# A minibinder against human threonylcarbamoyl-AMP synthase

The starting design is a 71-residue minibinder that lays its first strand alongside a strand of its target, human threonylcarbamoyl-AMP synthase.

Target sequence: VQAASPERAGWTEALRAAVAELRAGAVVAVPTDTLYGLACAASCSAALRAVYRLKGRSEAKPLAVCLGRVADVYRYCRVRVPEGLLKDLLPGPVTLVMERSEELNKDLNPFTPLVGIRIPDHAFMQDLAQMFEGPLALTSANLSSQASSLNVEEFQDLWPQLSLVIDGGQIGDGQSPECRLGSTVVDLSVPGKFGIIRPGCALESTTAILQQKYGLLPSHASYL

Starting binder: MILLIGKHHFLDVEFEDDDRYAIVRNKRTGEEKRVRAEFLRKIEVNGEEYAVYRIDFLGLSFEVLEKKRRR

Here is the predicted structure of the unmutated complex.
């Protein structure tokens, strides 16, 4: 079942349930604009560890941070690009990697000064992050050895380990390999430059904005 | 729809002996209601069998996993 509009009575109750579980340090599965994700409070180190154990994920691999508004990016990152660039890409199917601020939990991705920021183009996720009022750690809802998930049944092996699963329905049509690529991940930590860490589902549109509108130069080879 | 699994900080679900009804309690308000539990399917995860039921509460439709006791 696809997520209802913000005006439906069940919408607010689903948000309240998810916020309550997140504040309790639980791991919640959520729909996003690209893939189903696992979310937890980024401030809760026990929850962060639970995500890694649940996925069998190497602790050397970072988690993304989901925020509710572009303005929140300035609290958690050292932003070295124009605000218009952030607003052109966020919300959207992109992850923007920037230098972290001191505001983020030191146990989140402790091996790097960088953080990947998401504001998914998904009404439920934007409302959730805004109602939670803090950074959410976010990663794809699958075991590290398995394909990403576009519906809740595709990760049902994880269900008993989750406190709550929000069923927003099928993401995309599920028929092309491109549906499962996940977000385009871009390194924006070096002024004037961009690097593509992961091509993802929005590579062409993202690189066009970065190069043509904002004049950023690629710092690594891109395939054209 | 919300899928409830295991312990929750906001909701208790306690199935009656025949699994046709459940007592659902909002842990924060104490609101309690006997609701119909509709069996949907069985699933197996890591060698454990769960029955999946649909219940309606708080304006939402929940799918609740119930791990069956061994006889």
């Amino acid at each position: 079942v696809q997520a209802a509009s913000p005006e439906r009575a069940g919408w607010t109750e689903a948000l309240r349930a998810a916020v309550a579980e997140l504040r309790a340090g639980a791991v919640v599965a959520v729909p996003t604009d690209t893939l189903y994700g696992l979310a937890c409070a980024a401030s809760c180190s026990a929850a962060l560890r639970a995500v890694y154990r649940l996925k069998g994920r190497s602790e050397a691999k970072p988690l993304a941070v989901c925020l509710g508004r572009v303005a929140d990016v300035y609290r958690y990152c050292r932003v070295r690009v124009p605000e218009g660039l952030l607003k052109d890409l966020l919300p959207g199917p992109v992850t923007l990697v920037m230098e972290r601020s001191e505001e983020l939990n030191k146990d989140l991705n402790p091996f790097t000064p960088l953080v990947g920021i998401r504001i998914p183009d998904h009404a439920f996720m934007q409302d959730l992050a805004q109602m939670f009022e803090g950074p959410l750690a976010l990663t794809s809802a699958n075991l590290s050895s398995q394909a990403s998930s576009l519906n809740v049944e595709e990760f049902q092996d994880l269900w008993p380990q989750l406190s709550l699963v929000i069923d927003g329905g099928q993401i995309g049509d599920g028929q092309s390999p491109e549906c499962r690529l996940g977000s385009t991940v871009v390194d924006l930590s070096v002024p004037g430059k961009f690097g593509i860490i992961r091509p993802g589902c929005a590579l062409e549109s993202t690189t066009a904005i970065l190069q043509q509108k904002y004049g950023l130069l690629p710092s690594h080879a891109s395939y054209l | 729809m919300i899928l409830l699994i295991g312990k929750h900080h906001f909701l208790d679900v306690e199935f009656e002996d025949d699994d046709r009804y459940a007592i659902v309690r909002n842990k924060r308000t104490g609101e309690e209601k006997r609701v119909r539990a509709e069996f949907l399917r069985k699933i197996e995860v890591n060698g454990e069998e769960y029955a999946v039921y649909r219940i309606d509460f708080l304006g939402l439709s929940f799918e609740v996993l119930e791990k069956k006791r061994r006889r």

Binder Met1 and Leu3 form backbone hydrogen bonds with target Asp167 and Val165, respectively. On one flank, binder Leu3, Ile5, Ile43 and Leu65 gather around target Trp159. On the other, binder His9, Phe10 and Leu60 meet the target's helical stretch from Gly10 to Ala24.

All structures and binding effects described here are computed estimates that await experimental testing. Each mutant is built on and compared with the current lead, initially this design.

## 1. Val45Tyr

Val45Tyr is predicted to impair binding severely. The valine, in the binder's fifth strand, rests against target Asp157 and Pro160. With tyrosine, no reliable binding arrangement emerges, suggesting that the ring is too large for this site.

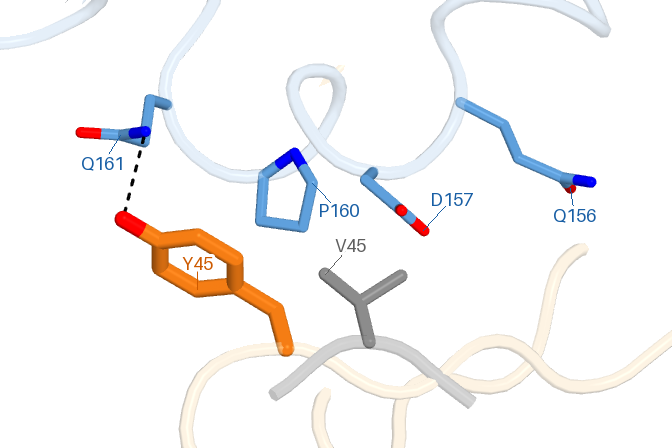
Val45Tyr near target Asp157 and Pro160, with the old side chain gray, the new one orange and target residues blue. Here and below, any dashes link polar atoms that lie close in one sampled model; the discussion ignores those that don't recur across predictions.

## 2. Leu3Ile

Leu3Ile leaves predicted affinity about level and is not kept. This first-strand residue trades target Trp159 and Val165 for Ala14, Leu164 and Ile166, while binder Met1 leaves target Asp167 for Gln2, Trp11 and Phe124. The strand appears to slide into a comparably favorable hydrophobic setting.

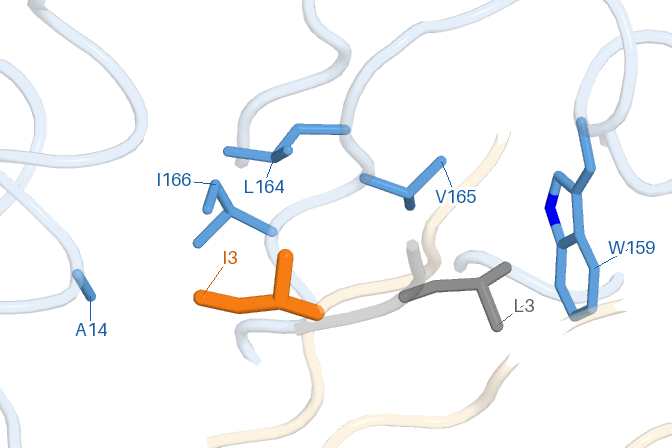
Leu3Ile with target Ala14, Trp159 and Leu164 through Ile166.

## 3. Arg28Glu

With Arg28Glu, the modelled interface deteriorates. The binder's loop arginine has no steady partner, whereas glutamate forms a salt bridge with target Arg16. That attractive pairing does not explain the loss, but shows that a new salt bridge need not bring a net gain.

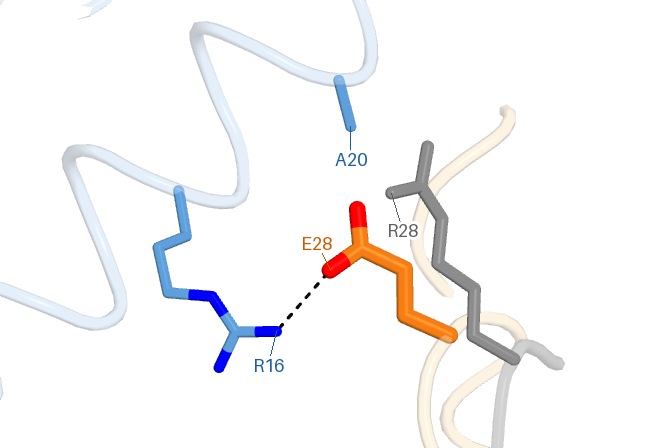
Arg28Glu beside target Arg16 and Ala20.

## 4. Ile5Trp

Ile5Trp is predicted to be harmless but is not adopted. The first-strand isoleucine touches target Trp159, Pro160 and Leu162. Tryptophan retains only Pro160 and hydrogen-bonds to its backbone, while binder Met1 reaches target Val152. Gains and losses plausibly cancel.

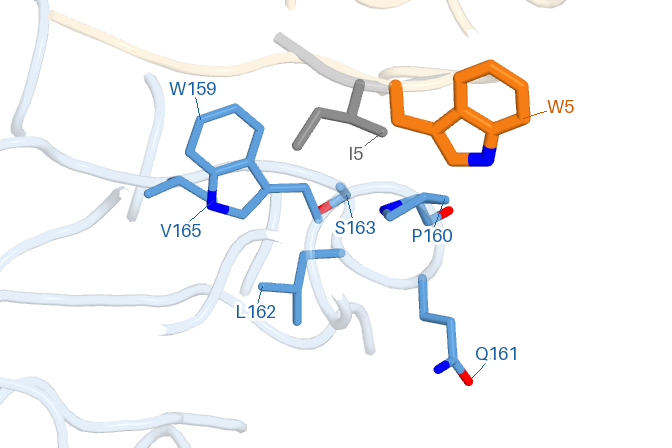
Ile5Trp with target Trp159, Pro160 and Leu162.

## 5. Leu4Ile

Predicted affinity rises with Leu4Ile, which becomes the current lead. Leucine only grazes target Leu164; isoleucine nestles against target Val152, Trp159 and Val165 and pairs with the Val165 backbone. Binder Ile2 takes over the backbone bond to target Asp167, and binder Met1 moves onto target Trp11, Phe124 and Ile166.

The strand pairing, or register, has evidently shifted by one residue. Leu3Ile produces a similar slide without benefit, so the gain may reflect how well a beta-branched, strand-favoring side chain fits position 4.

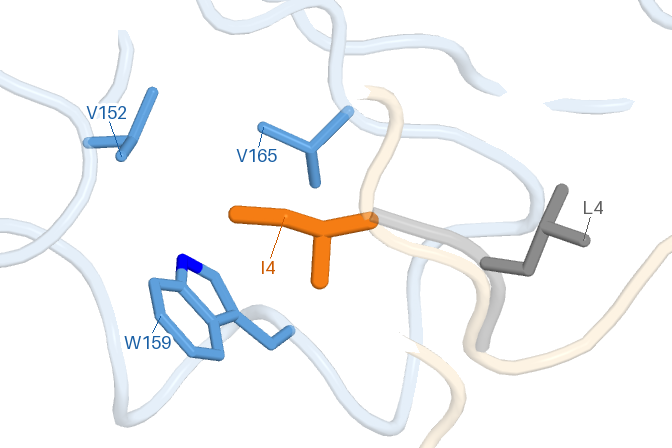
Leu4Ile with target Val152, Trp159 and Val165, the old binder overlaid on the new pose.

## 6. Leu60Lys

Leu60Lys is predicted to be very harmful. Leucine, in the binder's seventh strand, covers target Gly10, Glu13 and Ala14, and the mutant cannot be placed with confidence. Despite the nearby glutamate, this patch of small helical residues probably needs nonpolar cover and would deprive lysine's charge of water.

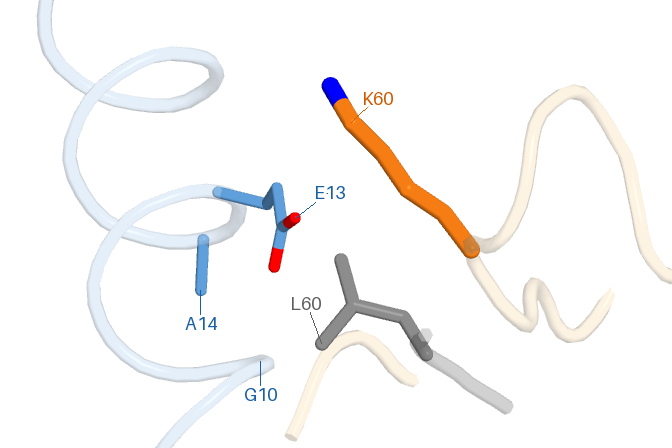
Leu60Lys near target Gly10, Glu13 and Ala14.

## 7. Ile2Lys

Ile2Lys makes little difference to predicted binding, and the current lead stands. Lysine preserves the backbone bond to target Asp167 and adds salt bridges to target Glu153 and Asp167. Binder His9 and Phe10 meanwhile lose contacts with target Glu21, perhaps offsetting the charge pairing.

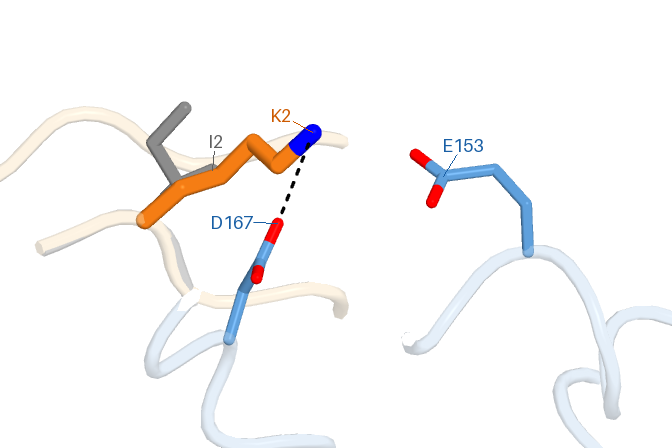
Ile2Lys with target Glu153 and Asp167.

## 8. Ile2Lys + Phe10Tyr + Glu14Ile

The modelled interface deteriorates slightly with Ile2Lys + Phe10Tyr + Glu14Ile. Lysine forms a salt bridge with target Asp167, the loop's aromatic ring exchanges target Leu164 for Ala20, and binder position 14 has no steady contact before or after. Binder Ile4 loses target Val152, and binder His9 loses target Glu21. No single change can be blamed.

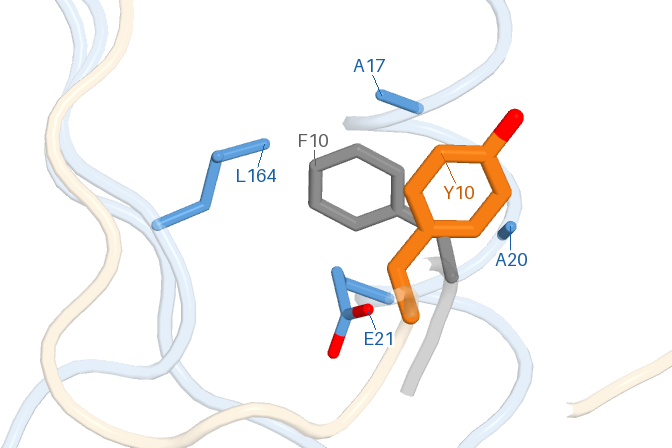
The Phe10Tyr change with target Ala17, Ala20, Glu21 and Leu164.

## 9. Ile2Lys + Phe10Tyr + Val45Ala

Ile2Lys + Phe10Tyr + Val45Ala is predicted to improve binding slightly, and all three changes are carried forward. Binder Lys2 and Tyr10 sit as in the preceding mutant. Alanine keeps valine's contacts with target Asp157 and Pro160, and the backbone of binder Asn46 gains a hydrogen bond to that aspartate. A smaller side chain may allow a closer approach, although the absence of Glu14Ile could also matter.

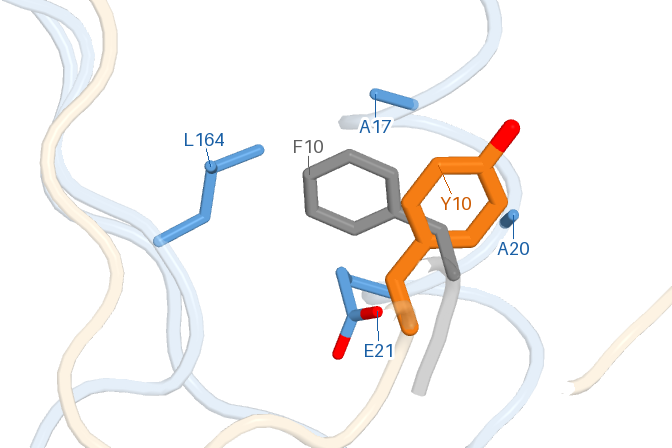
Target Ala17, Ala20, Glu21 and Leu164 around the Phe10Tyr change.

## 10. Lys2Tyr

Predicted affinity falls with Lys2Tyr. The backbone bond to target Asp167 survives, but the salt bridge disappears, and binder Leu3 parts from target Leu164 and Ile166. A neutral ring seems a poorer partner for this acidic site than a flexible cation.

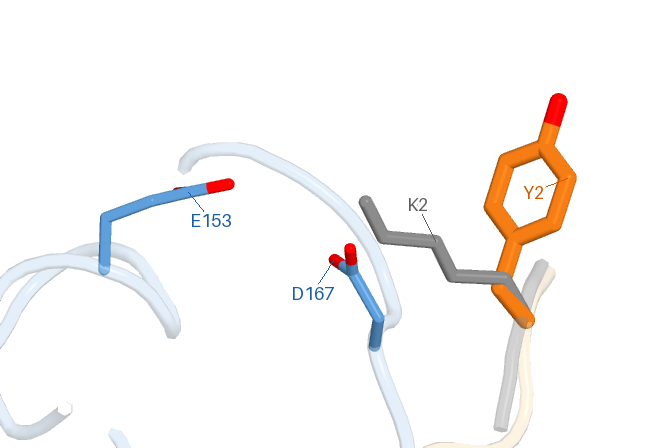
Lys2Tyr beside target Glu153 and Asp167.

## 11. Lys2Arg

Lys2Arg is predicted to be helpful and joins the current lead. Arginine retains lysine's interactions with target Asp167 and adds a salt bridge to target Glu153, although binder Leu3 loses target Leu164. Lysine also reaches both carboxylates in mutant 7, so the advantage may lie in the broad guanidinium group spanning them more comfortably.

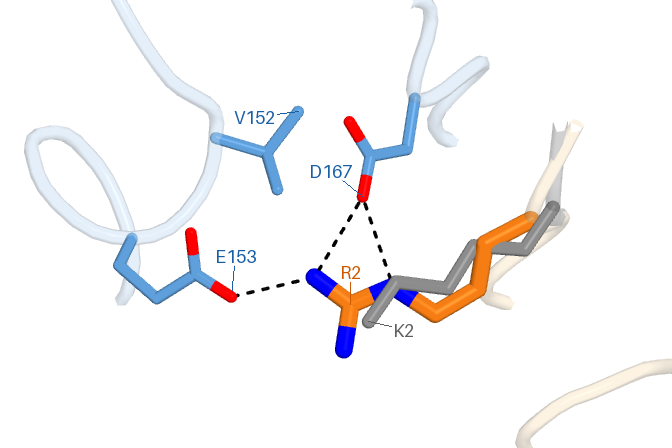
Lys2Arg with target Val152, Glu153 and Asp167.

## 12. Met1Gln + Gly6Leu + Leu65Phe

With Met1Gln + Gly6Leu + Leu65Phe, predicted affinity falls steeply. In the current lead, the methionine lies against target Trp11, Phe124 and Ile166, the glycine bonds to the backbone of target Leu162, and the leucine meets target Trp159 and Pro160. The mutant yields no convincing complex. Lost hydrophobicity, loop strain or crowding could each contribute.

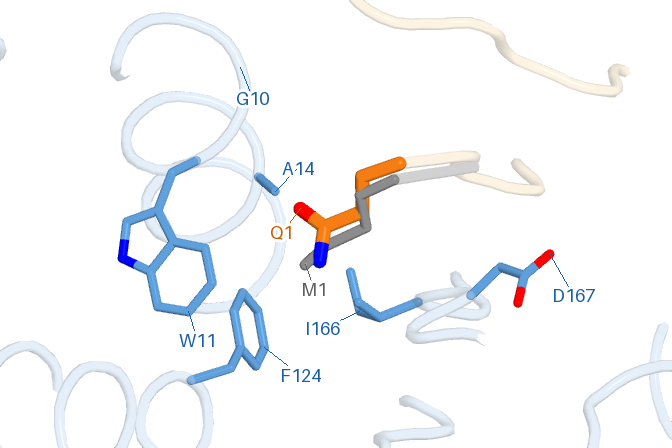
The Met1Gln change with target Trp11, Phe124 and Ile166.

## 13. Arg28Ser

The modelled interface improves slightly with Arg28Ser, and the change is retained. Arginine merely brushes target Ala20, and serine has no persistent contact, so the contacts leave this small gain unexplained.

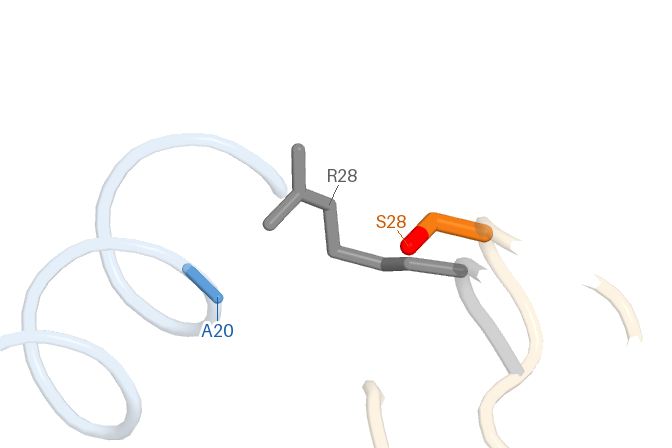
Arg28Ser near target Ala20.

## 14. Asn46Glu

Asn46Glu is predicted to be neutral and is set aside. This loop residue keeps its backbone hydrogen bond to target Asp157, a bond that needs no particular side chain. Glutamate gives up packing against that aspartate and hydrogen-bonds to target Gln161, apparently an even trade.

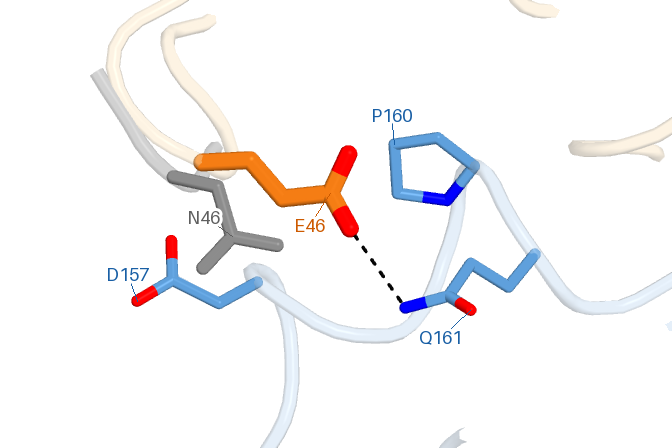
Asn46Glu with target Asp157, Pro160 and Gln161.

## 15. Leu3Val

Predicted affinity holds steady with Leu3Val, so leucine stays. Valine keeps target Ile166 and touches Leu164 in place of Ala14. Together with Leu3Ile, this suggests that the position accepts various branched hydrophobic side chains.

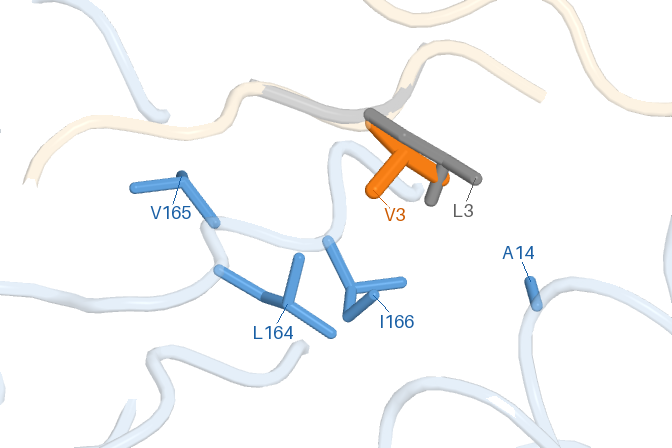
Leu3Val with target Ala14, Leu164 and Ile166.

## 16. Met1Glu + Gly6Gln + Ala45Tyr

Met1Glu + Gly6Gln + Ala45Tyr is predicted to impair binding greatly, leaving no dependable placement on the target. A charge replaces the methionine beside target Trp11 and Phe124, the loop at target Leu162 loses its flexible glycine, and a ring replaces the alanine facing target Asp157 and Pro160. Mutant 1 suggests that the tyrosine could suffice, so the other changes cannot be judged separately.

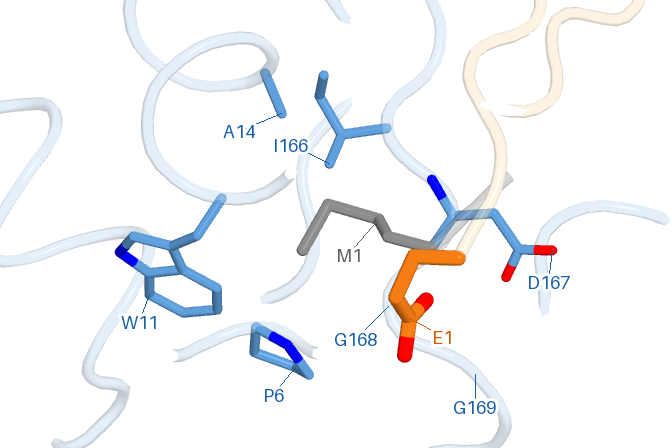
The Met1Glu change with target Trp11, Ile166 and Asp167.

## 17. Tyr10Lys

Tyr10Lys has no appreciable effect on predicted binding and is not taken up. Lysine keeps the backbone hydrogen bond and packing with target Glu21, and meets target Ala24 instead of Ala20. Its methylene chain may stand in for the ring along this helix.

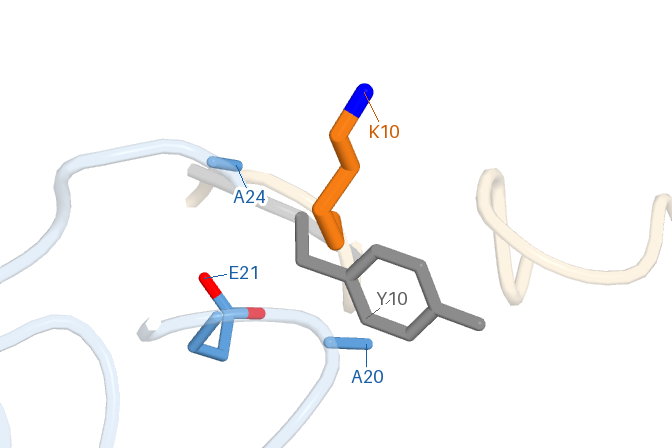
Tyr10Lys beside target Ala20, Glu21 and Ala24.

## 18. Arg2Ile

With Arg2Ile, the modelled interface deteriorates sharply. The salt bridges vanish and the pose shifts, placing isoleucine against target Ala14, Leu164 and Ile166. Binder Met1 returns to target Asp167 and binder Leu3 to target Trp159, as in the starting register.

Arginine may hold the register partly because its charge disfavors that hydrophobic site. Mutant 5 achieves the shifted register with isoleucine here, however, so the penalty seems to depend on the other accumulated changes.

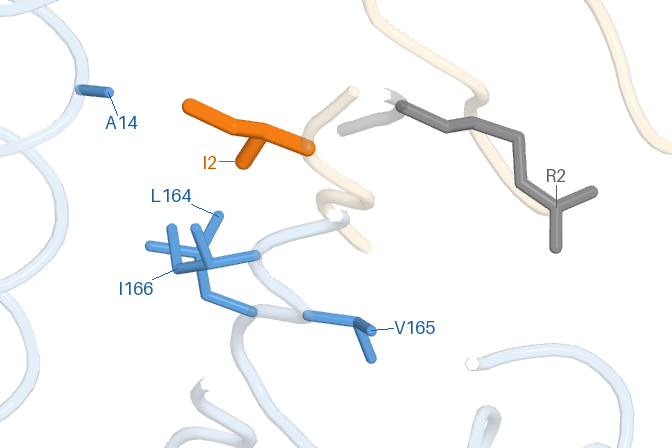
Arg2Ile with target Ala14 and Leu164 through Ile166, the old binder overlaid on the new pose.

## What the target wants from a binder

The best design is mutant 13, which carries Ile2Arg + Leu4Ile + Phe10Tyr + Arg28Ser + Val45Ala and is predicted to bind far better than the start.

Final binder: MRLIIGKHHYLDVEFEDDDRYAIVRNKSTGEEKRVRAEFLRKIEANGEEYAVYRIDFLGLSFEVLEKKRRR

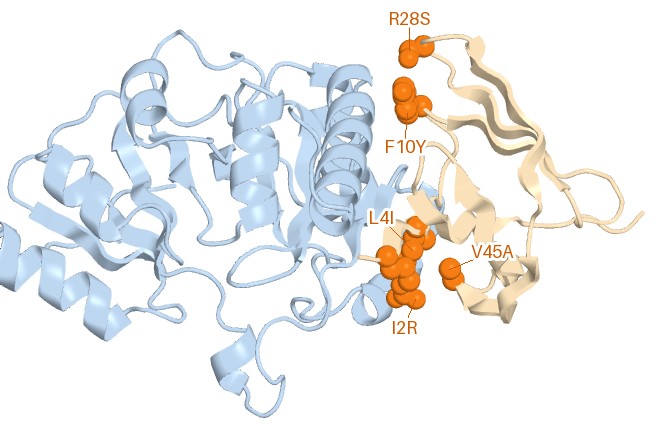
The final complex, with the target pale blue, the binder pale orange and side chains that differ from the start as orange spheres.

The predictions favor a binder strand paired with target Val165 and Asp167, with arginine at position 2 spanning target Glu153 and Asp167 and isoleucine at position 4 against target Trp159. On the opposite face, binder Met1 and a branched hydrophobic residue at position 3 cover the patch around target Ile166.

On the flanks, they favor nonpolar Leu60 of the binder against the target helix and a small residue at binder position 45 beside target Pro160. Binder positions 10 and 46, which hydrogen-bond through their backbones, appear more tolerant. Binder Met1, Gly6 and Leu65 are prudent to keep, though they are altered only in combinations. The predictions argue against tyrosine at binder position 45, lysine at 60, glutamate at 28, and giving up the positive charge at position 2.